Designing a minibinder against thiamine-phosphate synthase

The binder covers a largely helical patch on thiamine-phosphate synthase from an unclassified gammaproteobacterium, where nonpolar side chains lie among charged ones. The structures and outcomes described here are all computed rather than measured, so any of them may be mistaken.

Target sequence: MPQCNYALHLITDNRIDGLLELIAAAVDGGVTCVQLRNKFADKLPLYEVGKKIQTLLKPKKIPLIINDHVDLAIALDADGVHIGQTDLPYEKVRHMLGKHKIIGLSLQTIEQAIQAQKYDVDYFGVGPIFYTETKTDAVVSGLTVLKAIAGMMQKPCIAIGGIQISNVKPVIAQGAQGIAVVSGICAAENPKLATIHYVEELKNA

Starting binder, 74 residues: STKAMNRRYRAEIAELTAQVDVLKAKAKANGGKMTEADEREVFRLQALISVYKNALVVNKRRLAALAAAGEPDN

A model of the two together, with the target as the first chain:
Amino acid sequence: MPQCNYALHLITDNRIDGLLELIAAAVDGGVTCVQLRNKFADKLPLYEVGKKIQTLLKPKKIPLIINDHVDLAIALDADGVHIGQTDLPYEKVRHMLGKHKIIGLSLQTIEQAIQAQKYDVDYFGVGPIFYTETKTDAVVSGLTVLKAIAGMMQKPCIAIGGIQISNVKPVIAQGAQGIAVVSGICAAENPKLATIHYVEELKNA
Amino acid sequence: STKAMNRRYRAEIAELTAQVDVLKAKAKANGGKMTEADEREVFRLQALISVYKNALVVNKRRLAALAAAGEPDN
């Protein structure tokens, strides 16, 4: 099966210490995209660690996507941003980034997917598919909503939220073209090995 | 220290501002036209200036909290 750029996203947890080691391990395990997400750190520490992440990822041609902070993505000259439903509107984000940068957009519901068909984003993140401690305040979309959204969208749909080794196959069966993982890799005892297992499950799906 | 970090951040802002001024002067010398690459670089430099200015705001609150608690700036 051909590997696309969005097959396996690592989305970072809220760490700064140990982050480069985690990302290096996940890269060795086969992640195809890294999304820098941190809900608590100030922008300058995020910028500083973002520069170090870029040094790690650029030789491997793995894109760095910045979660939410469009200004930080611009300051870093990152490969793109991922935005949610309550972030800046698509048109403003595209204007700020230009035509060549990646924009990912979160979808939780079929209604949001219908509205989003007018946007020229590069991928959609659909979820949370399953319950996750990472985002405890979100309503679970589930496999039925994933199937409906993946069936209507013309761009890759990447499943996120509660993705574990045991549920990769059902997620791909619903039409997701990739997955995004936070705790399944970030919290693993061996992040490289965990990543290898996700890659194996994606190949067998 | 926080005060030492702020001195460094102000120096960074000044250097980045000078780089923006160079690109704008280049455009003025070229009939007001800026290449797409130079326009993107100005956006990047201005975004980075904003990141440092935000760090100064954060540190202003930190210094105020240290002073209120009677704690030294280490």
């Amino acid at each position: 099966m051909p590997q696309c750029n969005y097959a396996l996203h690592l989305i970072t947890d809220n760490r700064i210490d140990g982050l480069l080691e985690l990302i290096a391990a996940a890269v060795d395990g086969g992640v195809t995209c890294v999304q820098l997400r941190n809900k608590f750190a100030d922008k300058l520490p995020l910028y500083e660690v973002g520069k170090k992440i870029q040094t790690l990822l650029k030789p491997k041609k793995i894109p760095l996507i910045i979660n939410d902070h469009v200004d930080l993505a611009i300051a870093l000259d990152a490969d793109g941003v991922h935005i949610g439903q309550t972030d800046l509107p698509y048109e403003k984000v595209r204007h700020m980034l230009g035509k060549h940068k990646i924009i990912g957009l979160s979808l939780q519901t079929i209604e949001q997917a219908i509205q989003a068909q007018k946007y020229d984003v590069d991928y959609f993140g659909v979820g949370p598919i399953f319950y996750t401690e990472t985002k405890t305040d979100a309503v679970v979309s589930g496999l039925t909503v994933l199937k409906a959204i993946a069936g209507m969208m013309q761009k890759p749909c990447i499943a996120i939220g509660g993705i574990q080794i045991s549920n990769v196959k059902p997620v791909i069966a619903q039409g997701a073209q990739g997955i995004a993982v936070v705790s399944g890799i970030c919290a693993a005892e061996n992040p490289k090995l965990a990543t290898i297992h996700y890659v194996e499950e994606l190949k067998n799906a | 220290s926080t005060k030492a970090m702020n001195r460094r951040y102000r120096a960074e802002i000044a250097e980045l501002t000078a780089q923006v001024d160079v690109l704008k002067a280049k455009a003025k010398a070229n009939g007001g036209k800026m290449t797409e690459a130079d326009e993107r670089e100005v956006f990047r430099l201005q975004a980075l200036i904003s990141v440092y200015k935000n760090a100064l705001v954060v540190n202003k609150r930190r210094l105020a909290a240290l002073a209120a608690a009677g704690e030294p700036d280490n």

The binder's second helix supplies most of the starting interface. Its R40 hydrogen-bonds to the backbone of target M96, R44 and A47 lie against target A75, and L48 meets target Y47. Binder V51, Y52 and A55 gather around target L44, joined by Y9 from the first helix, while V58 rests on target D42. Every replacement below is in the binder, and each design is compared with its parent, the best design up to that point.

The first design combines R8->Y, A47->F, L48->I and A55->I, and ranks far worse. No reliable binding pose emerges. In the parent, the small alanines sit directly against the target, A47 on target I74 and A75, and A55 on target L44. Larger side chains may crowd these spots, though no single replacement can be blamed.

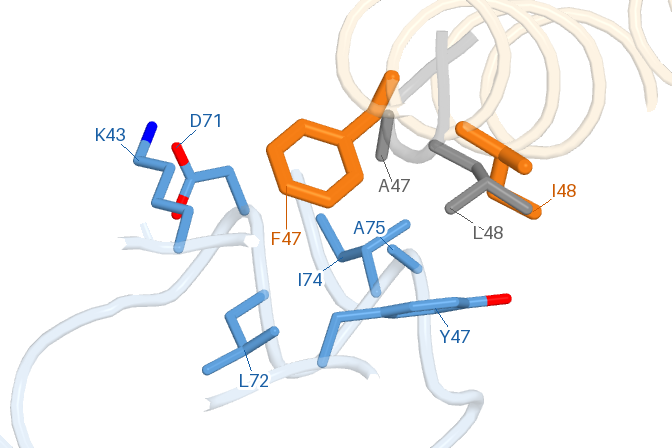
A47->F and L48->I near target Y47, D71, I74 and A75, with old side chains in gray, new ones in orange and target residues in blue. Throughout, dashed lines are the polar contacts of just the one model drawn; a bond that most other predictions lack is treated as absent in the text.

R40->M with L48->I is predicted to be harmless, leaving the ranking about level. Methionine cannot make arginine's hydrogen bond to the target M96 backbone and only grazes target L97. Isoleucine keeps the contact with target Y47 and adds target A75, while binder F43 settles onto target I74. The extra packing may offset the lost bond. The parent is retained.

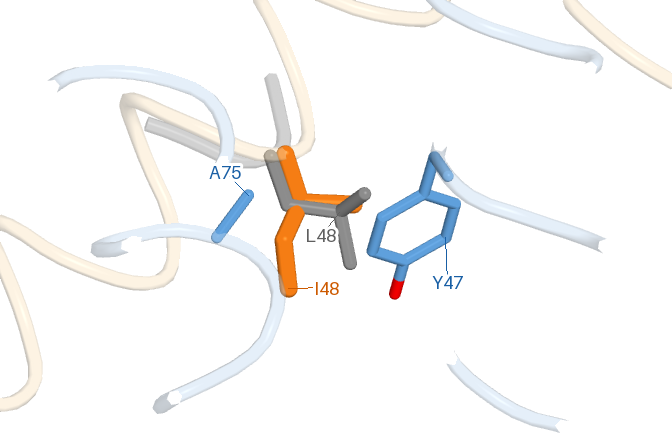
L48->I beside target Y47 and A75.

A design carrying R40->H, F43->I, R44->E and Y52->F is predicted to impair binding severely. It has no dependable pose. Both arginines at this end of the interface are gone, and a glutamate near target D77 could be repelled by it. That is an inference from the parent's structure alone.

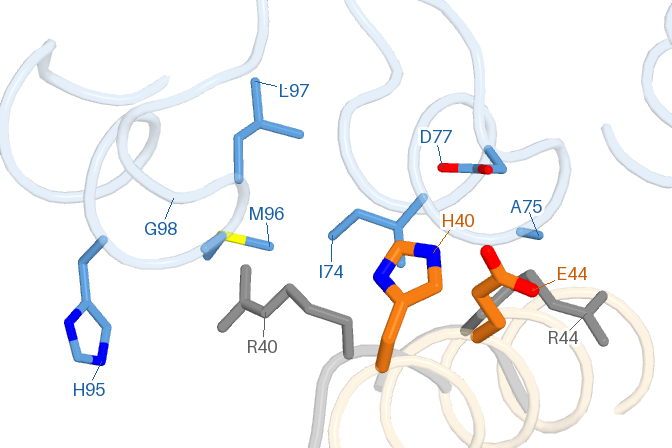
R44->E and R40->H near target A75, D77, M96 and L97.

With Y9->E and E36->M, the expected affinity hardly changes, and the parent stays. Glutamate still lies against target L44, as tyrosine did, and position 36 makes no lasting target contact with either side chain. An aromatic ring at binder position 9 therefore seems dispensable.

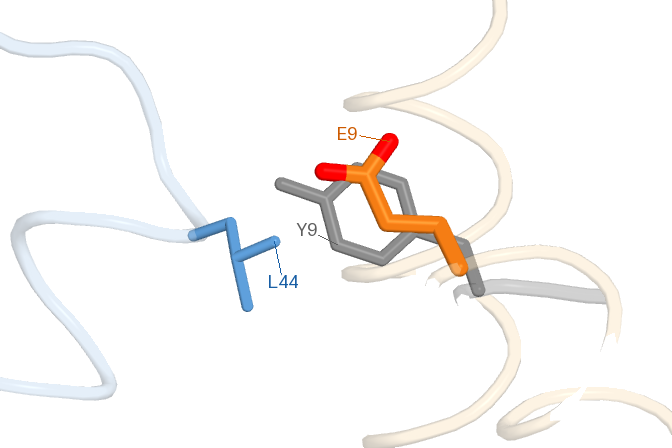
Y9->E next to target L44.

Y9->P, E36->P, R44->K and Y52->Q together are predicted to destabilize the complex greatly. Proline at 9 loses target L44, glutamine at 52 only brushes it, and lysine at 44 gives up firm packing on target A75. Binder F43 finds target H95 and M96, but the reduced cover on target L44 may matter more. The prolines could also disturb their helices.

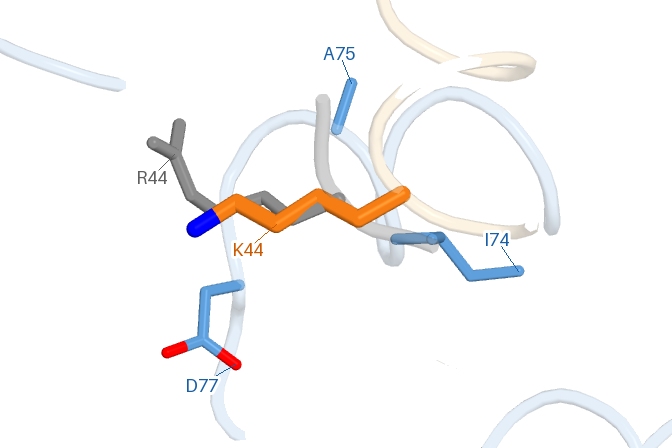
R44->K near target I74, A75 and D77.

The combination of Y9->F, V51->D, Y52->W and N54->W ranks far below the parent. The prediction gives no trustworthy placement for the binder. Parent V51 packs against target K43 and L44, and an aspartate there would probably be costly to shield from water, even with the lysine nearby. The bulky tryptophans may add crowding.

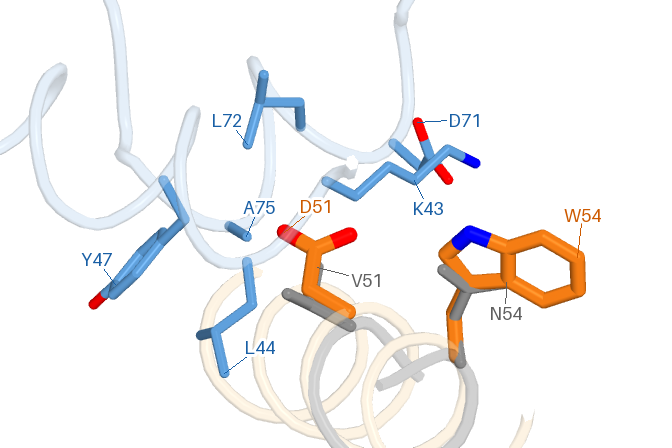
N54->W and V51->D, laid onto the parent's pose near target K43, L44 and L72.

R40->M, A47->K and L48->F are expected to reduce affinity sharply. Again no pose is convincing. Since M40 was tolerated alongside I48, suspicion falls on the other replacements: a long, charged lysine where alanine fits against target I74 and A75, and a large ring beside target Y47.

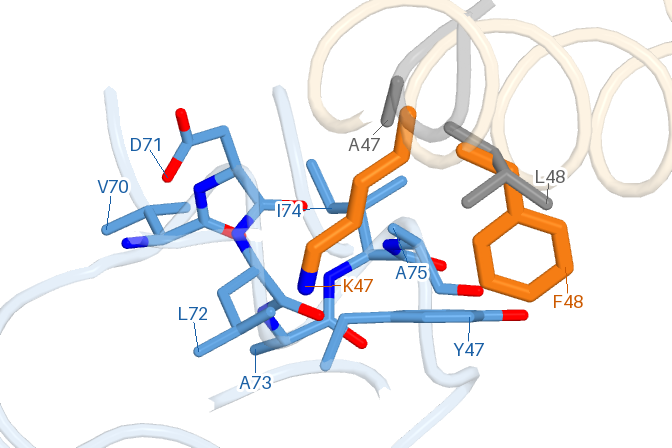
L48->F and A47->K, laid onto the parent's pose near target Y47, I74 and A75.

Pairing L48->D with Y52->M is predicted to be very harmful. Aspartate loses leucine's packing on target Y47, and methionine does not hold target L44 as tyrosine did. Binder Y9 and R44 lose their packing too. New contacts from binder E39 and F43 around target H95 apparently cannot make up for a weakened nonpolar center.

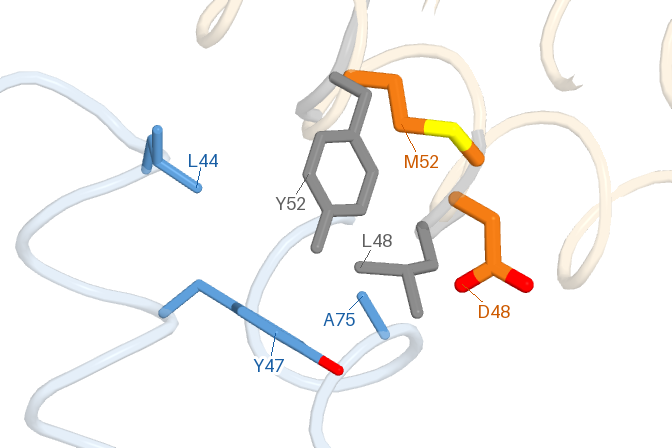
L48->D and Y52->M near target L44, Y47 and A75.

T2->V, F43->M and V51->I together are predicted to improve binding. Phenylalanine at 43 hardly reached target I74, whereas flexible methionine packs against both I74 and M96 of the target. Isoleucine at 51 keeps valine's hold on target K43 and L44 and, being one carbon larger, also reaches target L72. Position 2 stays off the interface. Closer nonpolar packing is the likely explanation, and this design becomes the parent.

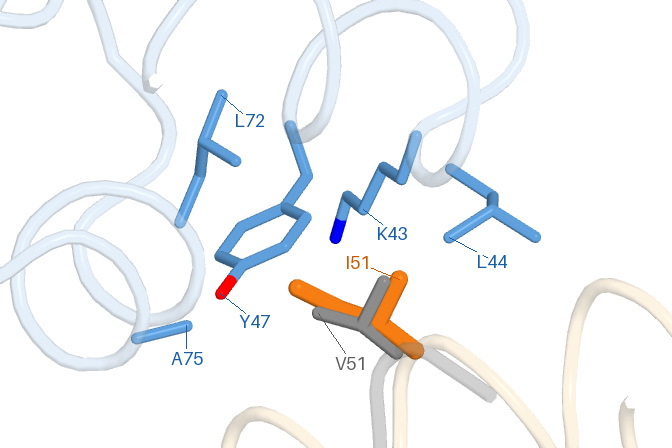
V51->I among target K43, L44, Y47, L72 and A75.

Adding Y9->K, L48->F and I51->F gives a design that ranks much worse. Lysine only skims target L44. The ring at 48 adds target A75 and the ring at 51 spreads to target Y47, D71 and A75, but binder A47 loses target I74 and A75, and binder R44 slips off A75. The rings seem to gain their contacts by displacing their neighbors.

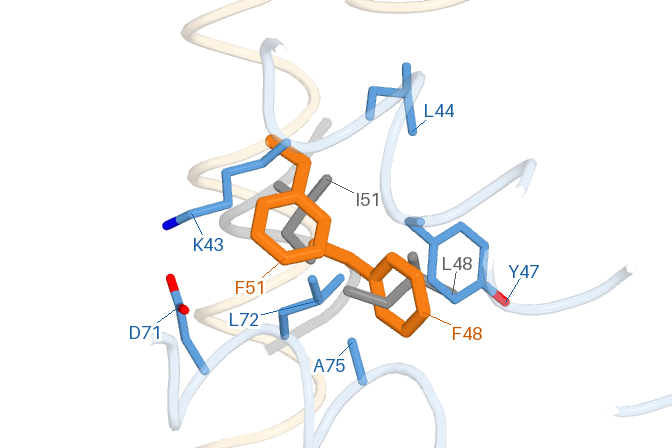
I51->F and L48->F near target L44, Y47, L72 and A75.

K24->L with A27->G is expected to enhance affinity. Both positions are in the first helix and have no steady contact with the target before or after, and a salt bridge from binder R62 to target D42 disappears. The contacts do not explain the gain. Both replacements carry forward.

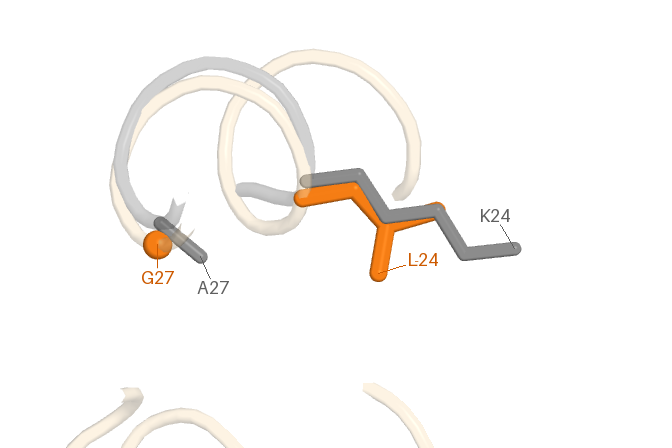
K24->L and A27->G, with no target residue close enough to draw.

The set Y9->V, A37->P, A47->L and V58->I is predicted to stabilize the complex. Leucine at 47 packs on target D71 and I74, where alanine met I74 and A75. Around it, binder R40 and R44 hydrogen-bond to the backbones of target M96 and A75, respectively, and binder L48 gains target A75, although binder M43 loses target M96. Isoleucine at 58 stays on target D42, valine at 9 only grazes target L44, and proline at 37 is off the interface. Leucine may seat the helix so that the arginines reach the backbone, but the credit is shared among all four replacements, which form the new parent.

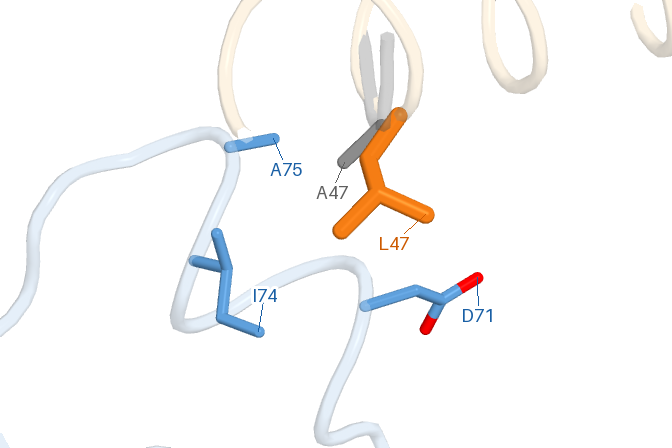
A47->L beside target D71, I74 and A75.

N6->S, E12->K, L47->G and I58->V rank far worse as a group. Positions 6 and 12 are away from the target, and valine at 58 still meets target D42. Glycine, however, gives up leucine's packing on target D71 and I74, and the backbone hydrogen bonds from binder R40 and R44 vanish. This fits the idea that position 47 supports the arginines, and glycine may also loosen the helix.

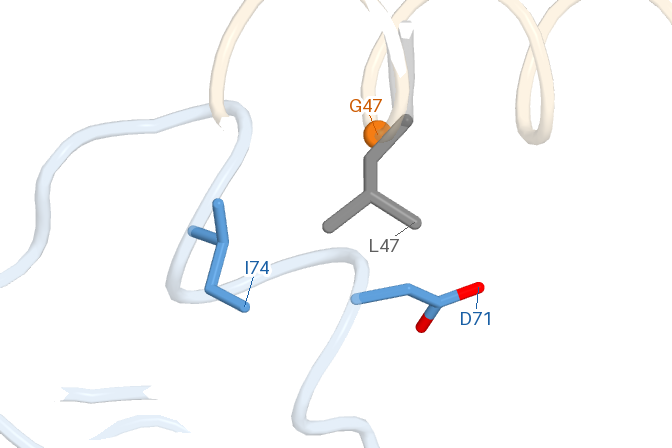
L47->G beside target D71 and I74.

M5->E, V9->Y, K33->V and K53->R are predicted to impair binding. Tyrosine restores packing on target L44, while glutamate at 5 loses methionine's light touch on the same residue. Positions 33 and 53 stay clear of the target. These small contact changes offer no clear reason for the decline.

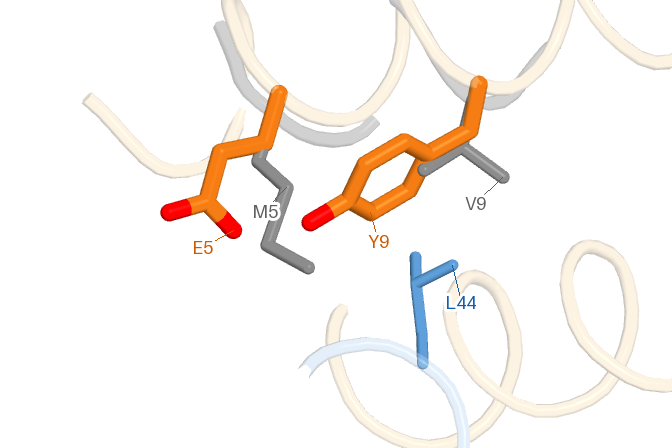
V9->Y and M5->E near target L44.

Restoring three starting residues, with V2->T, V9->Y and I51->V, is expected to reduce affinity. Tyrosine again packs on target L44, but valine at 51 falls short of target L72. The salt bridge from binder R62 to target D42, which the parent had regained, is also lost. The result is consistent with isoleucine fitting better at 51, without isolating it.

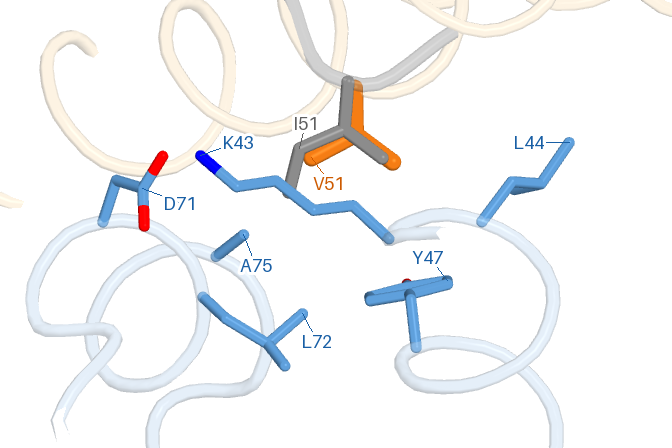
I51->V among target K43, L44, Y47 and L72.

For R40->M, L48->M and I51->V, the prediction is a strongly destabilized complex. Methionine at 40 drops the hydrogen bonds to the backbones of target M96 and L97. Valine at 51 trades target L72 for target Y47, while methionine at 48 keeps leucine's partners. M40 was tolerated earlier, so its cost may depend on the surrounding residues or on losing target L72 at the same time.

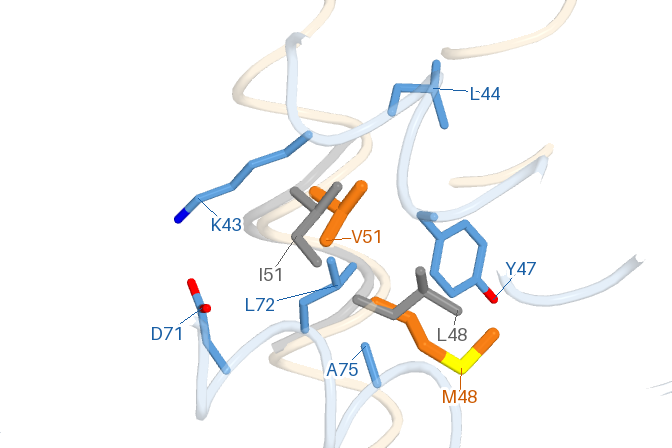
I51->V and L48->M near target L44, Y47, L72 and A75.

R40->Y, R44->F and I58->Y are predicted to be highly harmful. No credible pose is found. Phenylalanine cannot donate R44's hydrogen bond to the target A75 backbone, and rigid tyrosine may not match R40's reach to target M96 and L97. Another ring replaces the compact isoleucine on target D42, so both ends of the interface are altered at once.

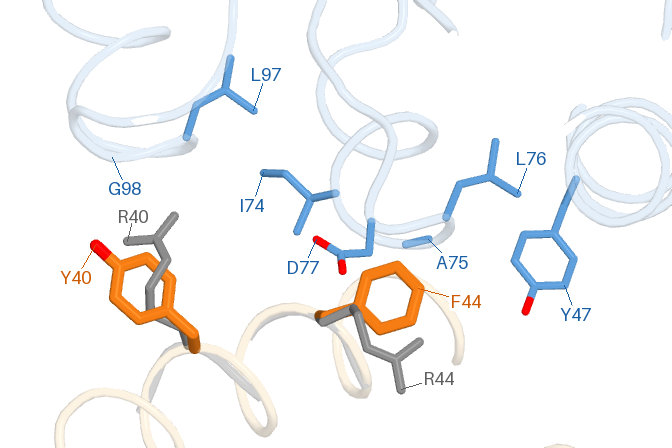
R44->F and R40->Y, laid onto the parent's pose near target A75, D77 and L97.

R44->N with L48->M ranks much worse than the parent. The binder adopts a different pose: position 44 leaves target I74 and A75 for target L88, P89 and K92, and position 48 leaves target Y47 and A75 for target K92, H95 and M96. M48 kept its usual partners in an earlier design, which suggests that asparagine is too short to anchor the helix as arginine does.

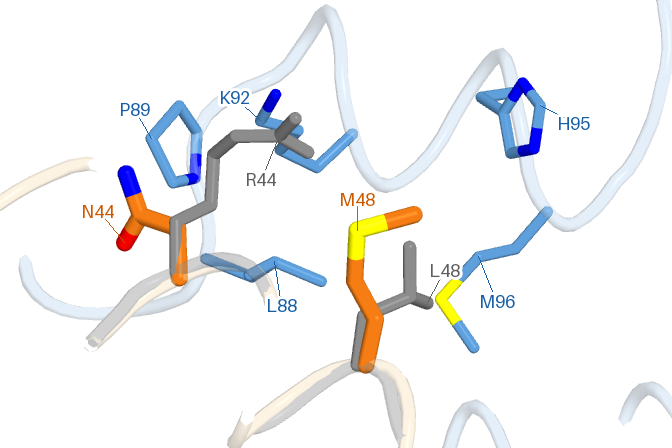
R44->N and L48->M near target L88, P89, K92, H95 and M96, with the parent laid onto the new pose.

The best design overall carries T2->V, Y9->V, K24->L, A27->G, A37->P, F43->M, A47->L, V51->I and V58->I. It ranks far better than the start, and its interface is predicted with confidence.

Final binder: SVKAMNRRVRAEIAELTAQVDVLLAKGKANGGKMTEPDEREVMRLQLLISIYKNALVINKRRLAALAAAGEPDN

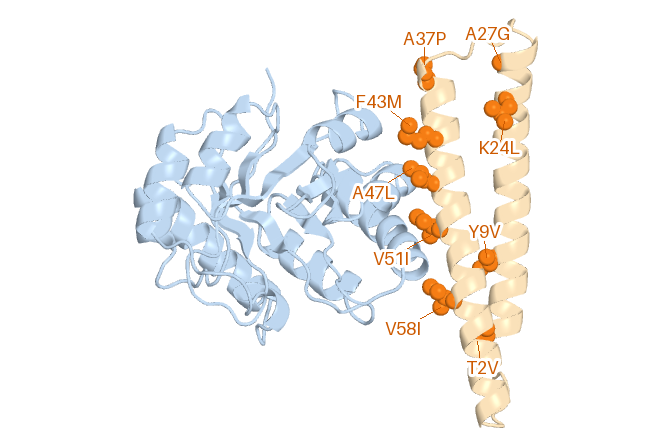
The whole final complex, with the target in pale blue, the binder in pale orange and side chains that differ from the start as orange spheres.

Against this target, the predictions favor a helix with medium-sized nonpolar side chains at its center. On the binder, that means M43 on target I74, L47 on target D71 and I74, L48 on target Y47 and A75, and I51 on target K43, L44 and L72. Binder Y52 and A55 complete the cover of target L44, while position 9 does not appear to need a ring.

At the edges, the predictions favor arginines. Binder R44 hydrogen-bonds to the backbone of target A75, and R40 to the backbones of target M96 and L97, although R40 is replaceable in one setting. Binder R8 pairs with target E48, and R62 with target D42, on which binder I58 also rests.

The predictions argue against aromatic rings or charges at binder positions 47, 48 and 51, against glycine at 47, and against replacing R44 or Y52. Each of these was tested alongside other replacements, so they are patterns across designs, with no single residue's effect established.